Target, a HipA N-terminal subdomain 1 domain-containing protein from Fibrobacter (possibly a single domain of it): MNSHKIRSACVFYNNILAGYLLQNSRSYTFLYDSNYVVSQNPSIALDMPKKKRLFRSSYLFPYFQGLLPEGANKAFYCERLGIKRTDKFAMLLNLASHETIGAVTIRERSH

Starting nanobody: EVQLVESGGGVVQPGGSLRLSCAASGSSIINSIMAWYRQAPGKQRELVALIDYNLVPESADSVKGRFTISRVNAKDTVYLQMNSLRPEDTALYYCYMLLIRGGTVTNYWGQGTLVTVSS

Backbone model:
Amino acid sequence: MNSHKIRSACVFYNNILAGYLLQNSRSYTFLYDSNYVVSQNPSIALDMPKKKRLFRSSYLFPYFQGLLPEGANKAFYCERLGIKRTDKFAMLLNLASHETIGAVTIRERSH
Amino acid sequence: EVQLVESGGGVVQPGGSLRLSCAASGSSIINSIMAWYRQAPGKQRELVALIDYNLVPESADSVKGRFTISRVNAKDTVYLQMNSLRPEDTALYYCYMLLIRGGTVTNYWGQGTLVTVSS
Repeated sequence: MNSHKIRSACVFYNNILAGYLLQNSRSYTFLYDSNYVVSQNPSIALDMPKKKRLFRSSYLFPYFQGLLPEGANKAFYCERLGIKRTDKFAMLLNLASHETIGAVTIRERSH
Repeated sequence: EVQLVESGGGVVQPGGSLRLSCAASGSSIINSIMAWYRQAPGKQRELVALIDYNLVPESADSVKGRFTISRVNAKDTVYLQMNSLRPEDTALYYCYMLLIRGGTVTNYWGQGTLVTVSS
């Protein structure tokens, strides 16, 4: 039994809470924070306009996928971190917490 | 300890209505995103509707216009009003809480309440 059926994290843009990224089994949900939507801050990606607020996908959204390493770098980071190469959510959390790419920081707390 | 307890499930004919309730204990829901998920036999659990701490609701396309999520923070309770029910809505309905504290999140699930839509 996996005690973490849903995994979730806060997504920050320039240290401002932008939204929440959730993984449920093989599906992903991104929800813009309602205070972020009404702010002057930009959408985090062109294909994720903040006015829509709620996004669902069967795979990690392209914006977040673009933050992950590929090829030999992917294998290297996954081996060093003890993460399965298929576990993009875990990879994202570890990379985004230590090496911010662009303006995005991603944080998780288990309880 | 946070606990979520669903109620209001049952058997209903197509076209009927049900109202689900989810009572939270062990924490206020005021700083949370509350949601309903459902899981039909042999299918993956799917989001039905959510409502954030600013009371802004969002619904899945499959239920938009038929289901309405609401919350009463003073009662630590979330509701799902389900109208124009269809056999496809038959599923175990779960309450979900995403508690937000200091820029971090914690997940909680209820045990589910069964909704059966059949003639």

The site spanned several target strands, carrying I6, S8, A9, Y20, L31 and L54, and a polar patch formed by D33, S34, N35 and R53. The binder's CDR2 met the polar patch, while CDR3 lay against target I6, S8, A9, Y20 and R109, with support from CDR1 and the framework. Numbering runs sequentially along each chain, without an antibody scheme. All structures and binding outcomes here are predictions, with no affinity measurements behind them.

## Variant 1: D52→E

D52→E, in CDR2, scored below the starting design and was dropped. The aspartate had hydrogen-bonded to target S34 and formed a salt bridge with target R53. Glutamate keeps the charge but adds a carbon, which may have misplaced the carboxylate; the variant could not be placed reliably enough to tell.

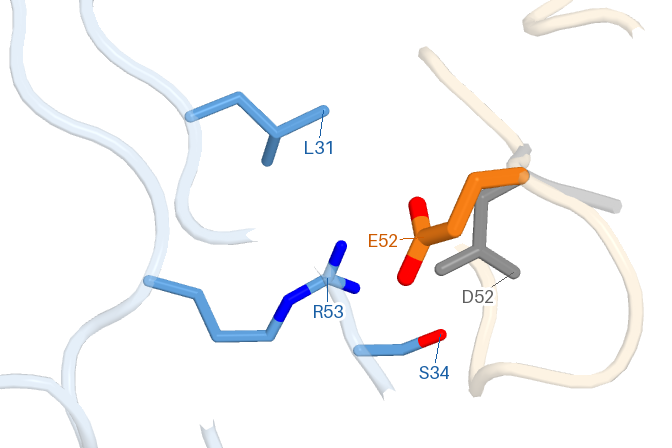
D52→E laid onto the earlier pose near target L31, S34 and R53, with the old side chain gray, the new one orange and target residues blue. Only one of the repeated predictions is pictured each time, with dashes for its possible hydrogen bonds; the text follows the consensus of the predictions, so the two can differ.

## Variant 2: V105→L

V105→L, in CDR3, was predicted to bind more tightly and became the running best. Valine had rested on target S8 and A9, and the longer leucine also reached C10. That added coverage of the strand plausibly outweighed losses elsewhere, including the hydrogen bond from binder N107 to target S8.

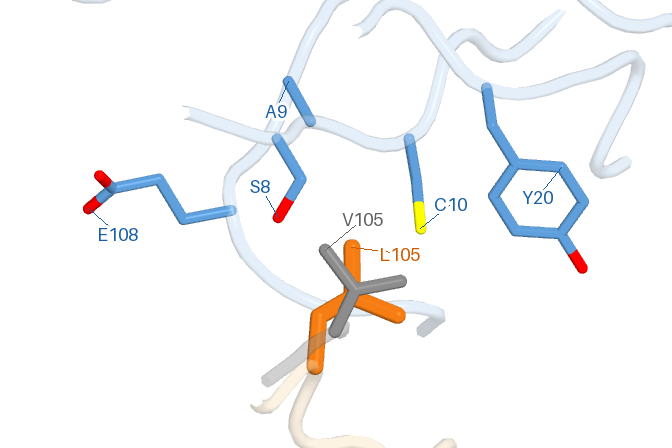
V105→L beside target S8, A9, C10, Y20 and E108.

## Variant 3: L55→G, G102→S, T104→S

L55→G in CDR2, with G102→S and T104→S in CDR3, scored far above the running best, and all three were carried forward. Position 55 made no steady contact before or after, and the serines only grazed the target's tail, from E108 to H111. However, binder R101 gained a backbone hydrogen bond to target S110, and binder N107 recovered its bond to S8. CDR3 may have settled better, but no single change can be credited.

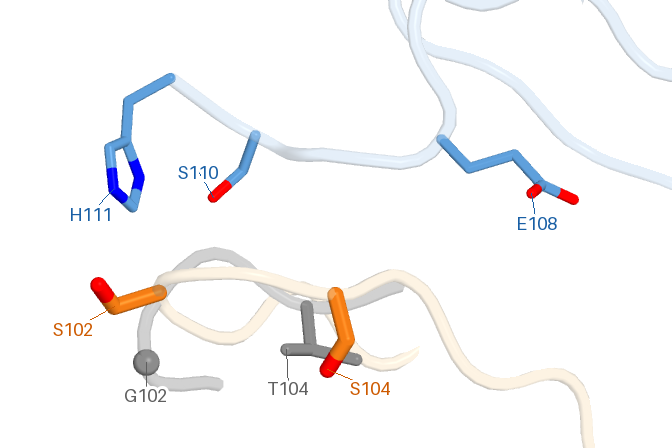
G102→S and T104→S near target E108, S110 and H111.

## Variant 4: L105→V

Restoring valine with L105→V gave a score far below the running best. Leucine by now lay against target S8, A9, C10 and E108, with a main-chain hydrogen bond to E108. Valine kept only the S8 contact, and binder R101 lost its bond to target S110. Leucine's reach apparently helped seat the loop.

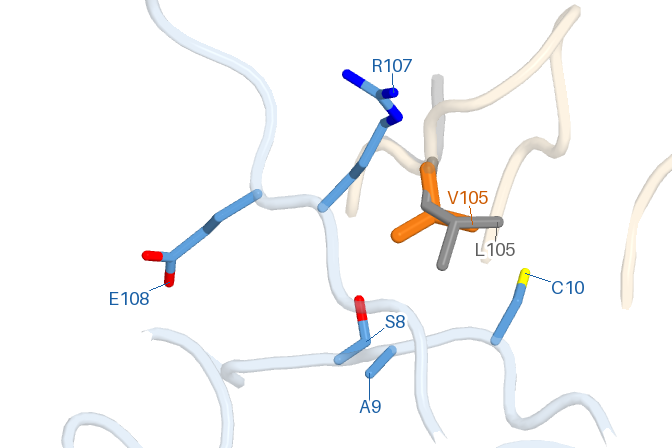
L105→V with target S8, A9, C10, R107 and E108.

## Variant 5: Y53→K, L105→V, N107→H

This variant combined Y53→K in CDR2 with L105→V and N107→H in CDR3, and was predicted to bind far more weakly. Lysine replaced a hydrogen bond to target D33 with a salt bridge. Histidine kept asparagine's bonds to the target's I6 backbone and S8, but lost its packing on I6. Valine again missed target C10 and E108. Since it had caused a large drop alone, the other two changes could not be judged.

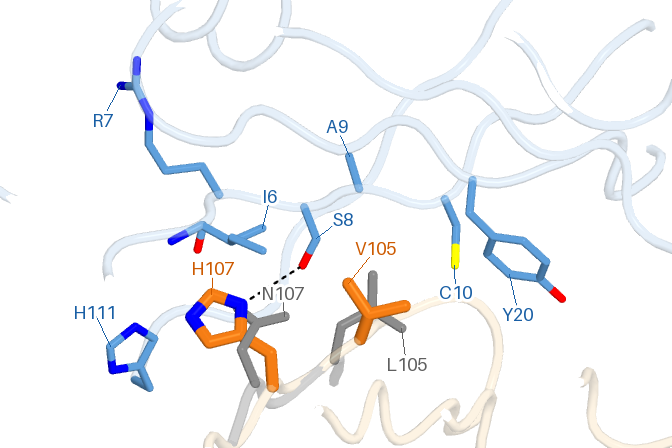
L105→V and N107→H along target I6 to C10, with Y20 and H111.

## Variant 6: E58→W, Y96→V, N107→Y

E58→W in CDR2, together with Y96→V and N107→Y in CDR3, scored far below the running best. Tryptophan still touched target L54 but gave up the salt bridge to R53. The small valine no longer reached target I6, and the new tyrosine lay against I6 without asparagine's hydrogen bonds. Any of these losses could have contributed.

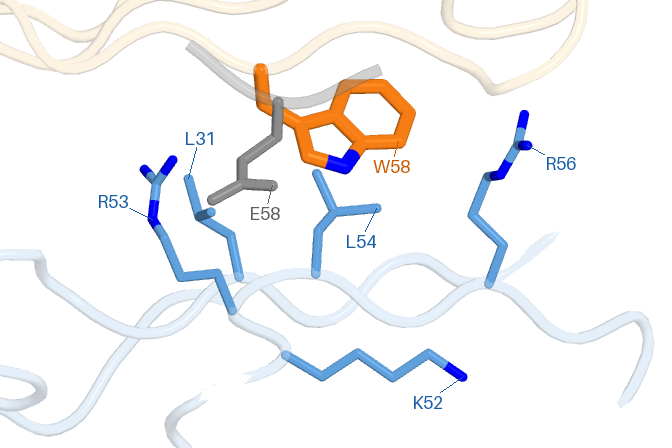
E58→W near target L31, K52, R53, L54 and R56.

## Variant 7: D52→Y

With D52→Y in CDR2, predicted binding was far weaker. The nanobody took a different pose, in which tyrosine hydrogen-bonded to target T29 and lay against T29, L54 and R56. Aspartate's links to target S34 and R53 were gone. Together with the glutamate result, this suggested that the spot needed both a short side chain and a negative charge.

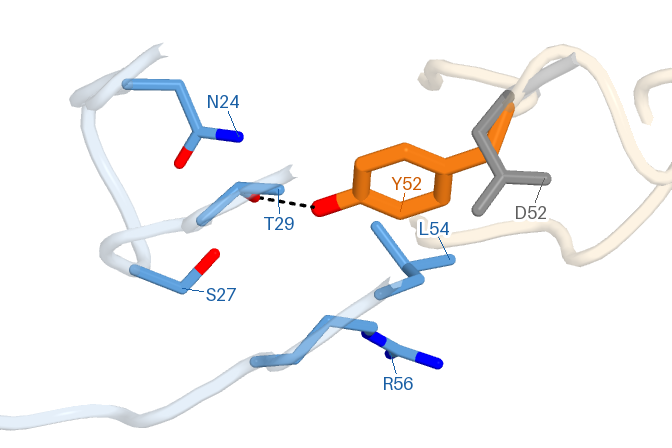
D52→Y with the old binder laid onto the new pose, near target N24, S27, T29, L54 and R56.

## Variant 8: L50→F, Y96→F, S104→T

L50→F in CDR2 plus Y96→F and S104→T in CDR3 yielded a score far below the running best. F50 spread from target L31 onto R53 and L54, while binder E58 lost its salt bridge to R53, perhaps crowded out by the ring. F96 still packed against target I6, and T104, like the serine, only brushed the target's tail. Their separate effects remained unknown.

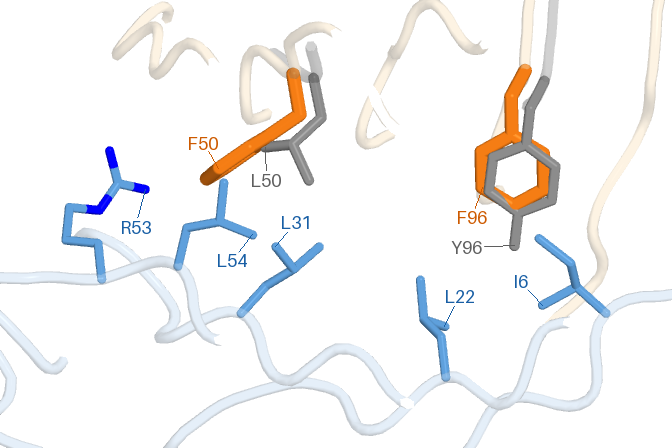
L50→F and Y96→F with target I6, L22, L31, R53 and L54.

## Variant 9: L105→P

L105→P, in CDR3, was predicted to bind far more weakly. Proline touched only target E108 and, having no backbone NH and little flexibility, was poorly suited to the main-chain pairing that disappeared. Nearby, binder N107 lost its packing on target I6 and its bond to S8.

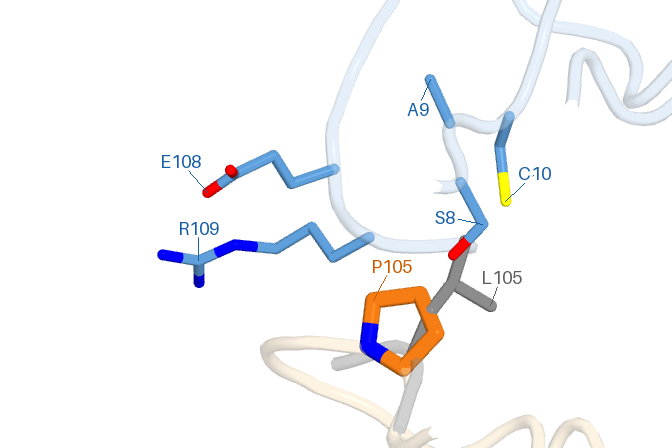
L105→P beside target S8, A9, C10, E108 and R109.

## Variant 10: L105→A

L105→A also scored far below the running best. Its methyl group only skimmed target S8, C10 and R109, and the backbone bond to E108 was lost. Alanine can form such a bond, so leucine's side chain probably held the main chain in position.

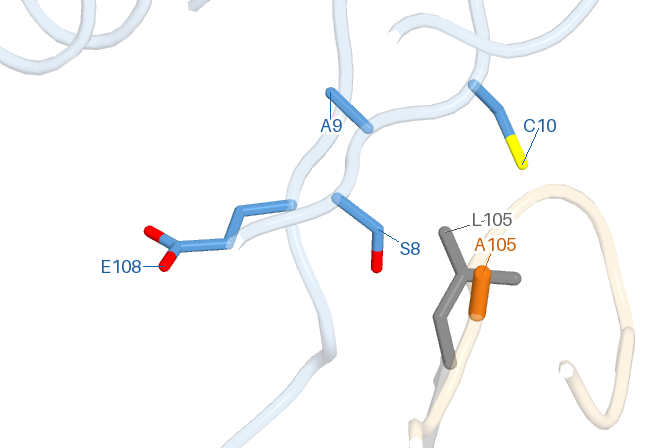
L105→A with target S8, A9, C10 and E108.

## Variant 11: I100→H

I100→H, in CDR3, scored about level with the running best and was not kept. Histidine exchanged hydrophobic packing on target Y20 for a hydrogen bond to it, and tyrosine can serve either kind of partner. Binder R101 lost its bond to target S110, so that bond did not appear essential by itself.

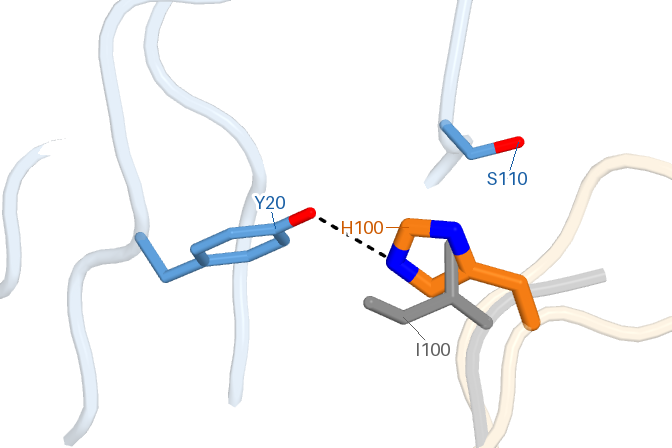
I100→H near target Y20 and S110.

## Variant 12: I33→T, G103→Y, L105→F

I33→T in CDR1, combined with G103→Y and L105→F in CDR3, was predicted to bind far more weakly. Previously, I33 had leaned on target Y20, G103 had skirted the target's tail, and L105 had covered target S8 to C10. Two new rings may have overcrowded the loop, but no dependable pose emerged to show the cause.

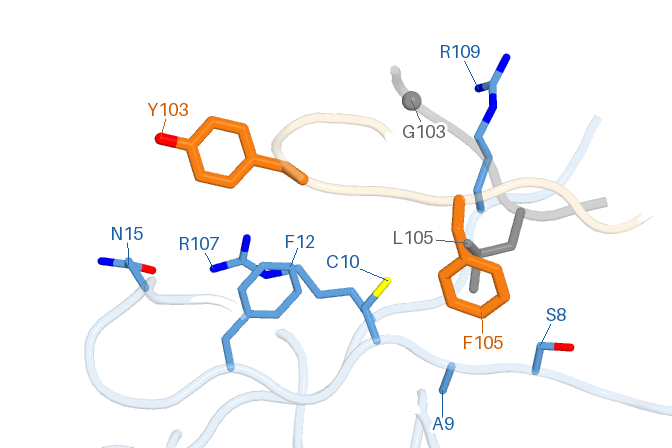
L105→F and G103→Y near target S8, A9, C10, F12, N15, R107 and R109.

## Variant 13: N107→Q

N107→Q, in CDR3, scored far below the running best. Asparagine had packed against target I6 while hydrogen-bonding to its backbone and to S8. Glutamine carries the same amide one carbon farther out, possibly too far for those partners, although its pose was too uncertain to confirm this.

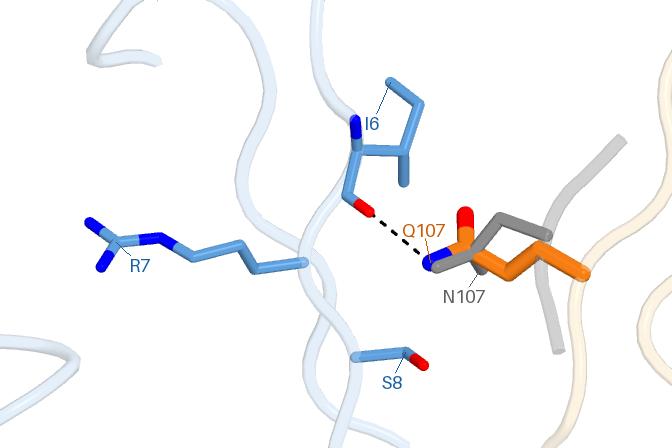
N107→Q beside target I6, R7 and S8.

## Variant 14: N107→Y

On its own, N107→Y was predicted to bind far more weakly. The ring lay against target S110, abandoning both hydrogen bonds and the packing at I6. New framework contacts, from binder Y37 to target I6 and binder Q44 to target R26, did not compensate.

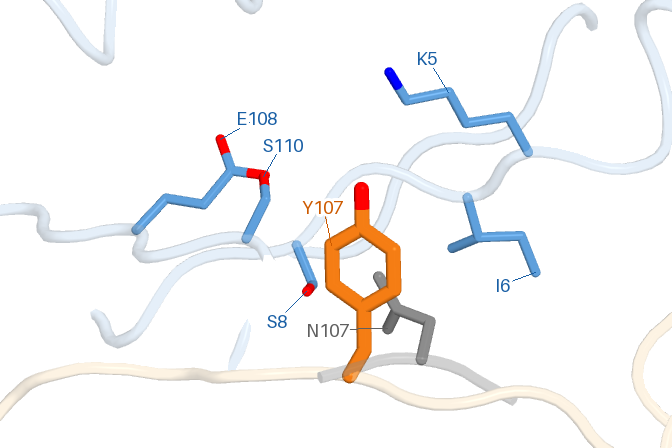
N107→Y with target K5, I6, S8, E108 and S110.

## Variant 15: N107→M

The score for N107→M fell far below the running best. Methionine lacks the amide and made only glancing contact with target I6, S8 and H111. Like glutamine and tyrosine, it pointed to a need for compact hydrogen-bonding geometry here.

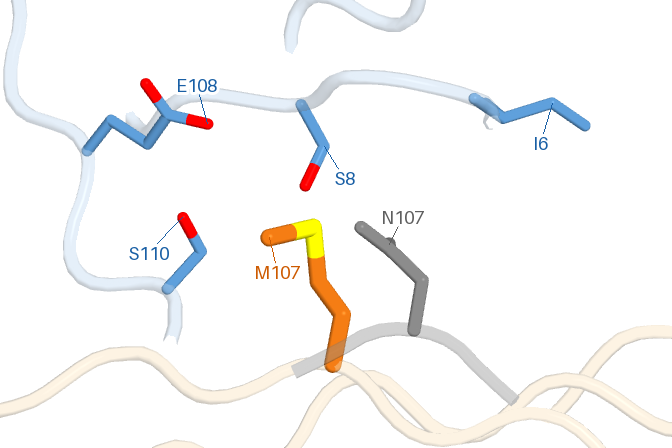
N107→M near target I6, S8, E108 and S110.

## Variant 16: L105→I

L105→I, in CDR3, was predicted to bind far more weakly despite the unchanged side-chain size. Isoleucine contacted target A9, C10, E108 and R109, but lost S8 and the backbone bond to E108. Like valine, it branches right beside the main chain, which may have hindered that pairing.

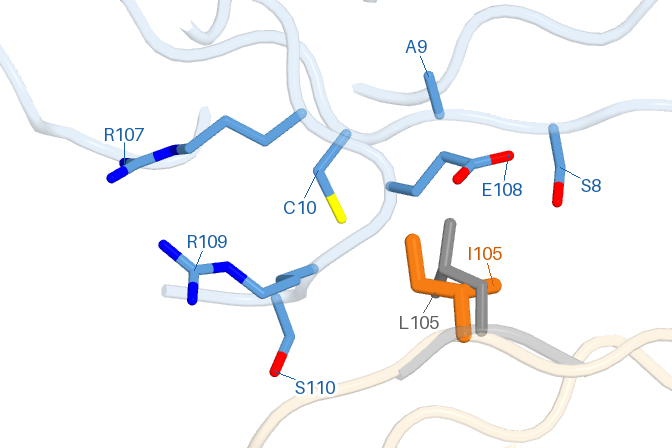
L105→I along target S8 to C10 and R107 to S110.

## Variant 17: I100→V, S102→G, N107→Q

Three CDR3 changes, I100→V, S102→G and N107→Q, together scored far below the running best. They shortened the side chain facing target Y20, removed a serine that brushed the target's tail, and lengthened the amide at target I6 and S8. No trustworthy pose resulted. N107→Q had done the same alone, leaving the other two effects unresolved.

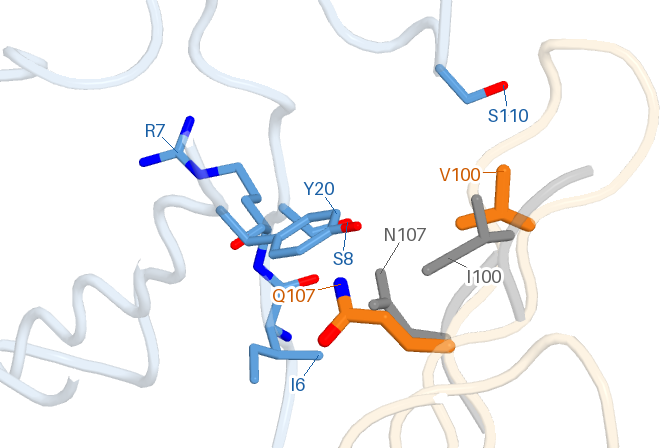
N107→Q and I100→V laid onto the earlier pose, near target I6, R7, S8, Y20 and S110.

## The resulting design

The best design overall was variant 3, carrying L55→G, G102→S, T104→S and V105→L. It scored far above the start, with a moderately confident predicted interface.

Final sequence: EVQLVESGGGVVQPGGSLRLSCAASGSSIINSIMAWYRQAPGKQRELVALIDYNGVPESADSVKGRFTISRVNAKDTVYLQMNSLRPEDTALYYCYMLLIRSGSLTNYWGQGTLVTVSS

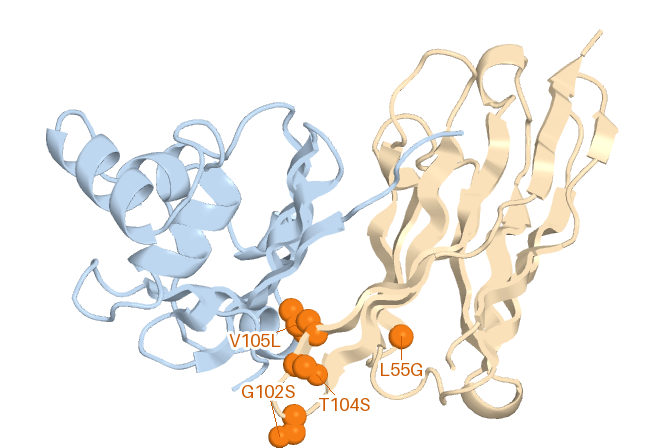
The final complex, with the target pale blue, the binder pale orange and the side chains that differ from the start as orange spheres.

The predictions favored exact side-chain fit at three binder positions: leucine at 105, covering target S8 to C10 and pairing with the E108 backbone; asparagine at 107, bonding to the target's I6 backbone and S8; and aspartate at 52, linking target S34 and R53. Even the close substitutes isoleucine, glutamine and glutamate scored lower at those respective positions, so they are best avoided, along with small residues or proline at 105, methionine at 107 and tyrosine at 52 or 107.

On less direct evidence, the predictions favored keeping an acid at binder 58 for target R53, a modest hydrophobic residue at 50 for target L31, and an aromatic at 96 for target I6. Binder G55, S102 and S104 were favored as a set. Position 100, facing target Y20, accepted either isoleucine's packing or histidine's hydrogen bond.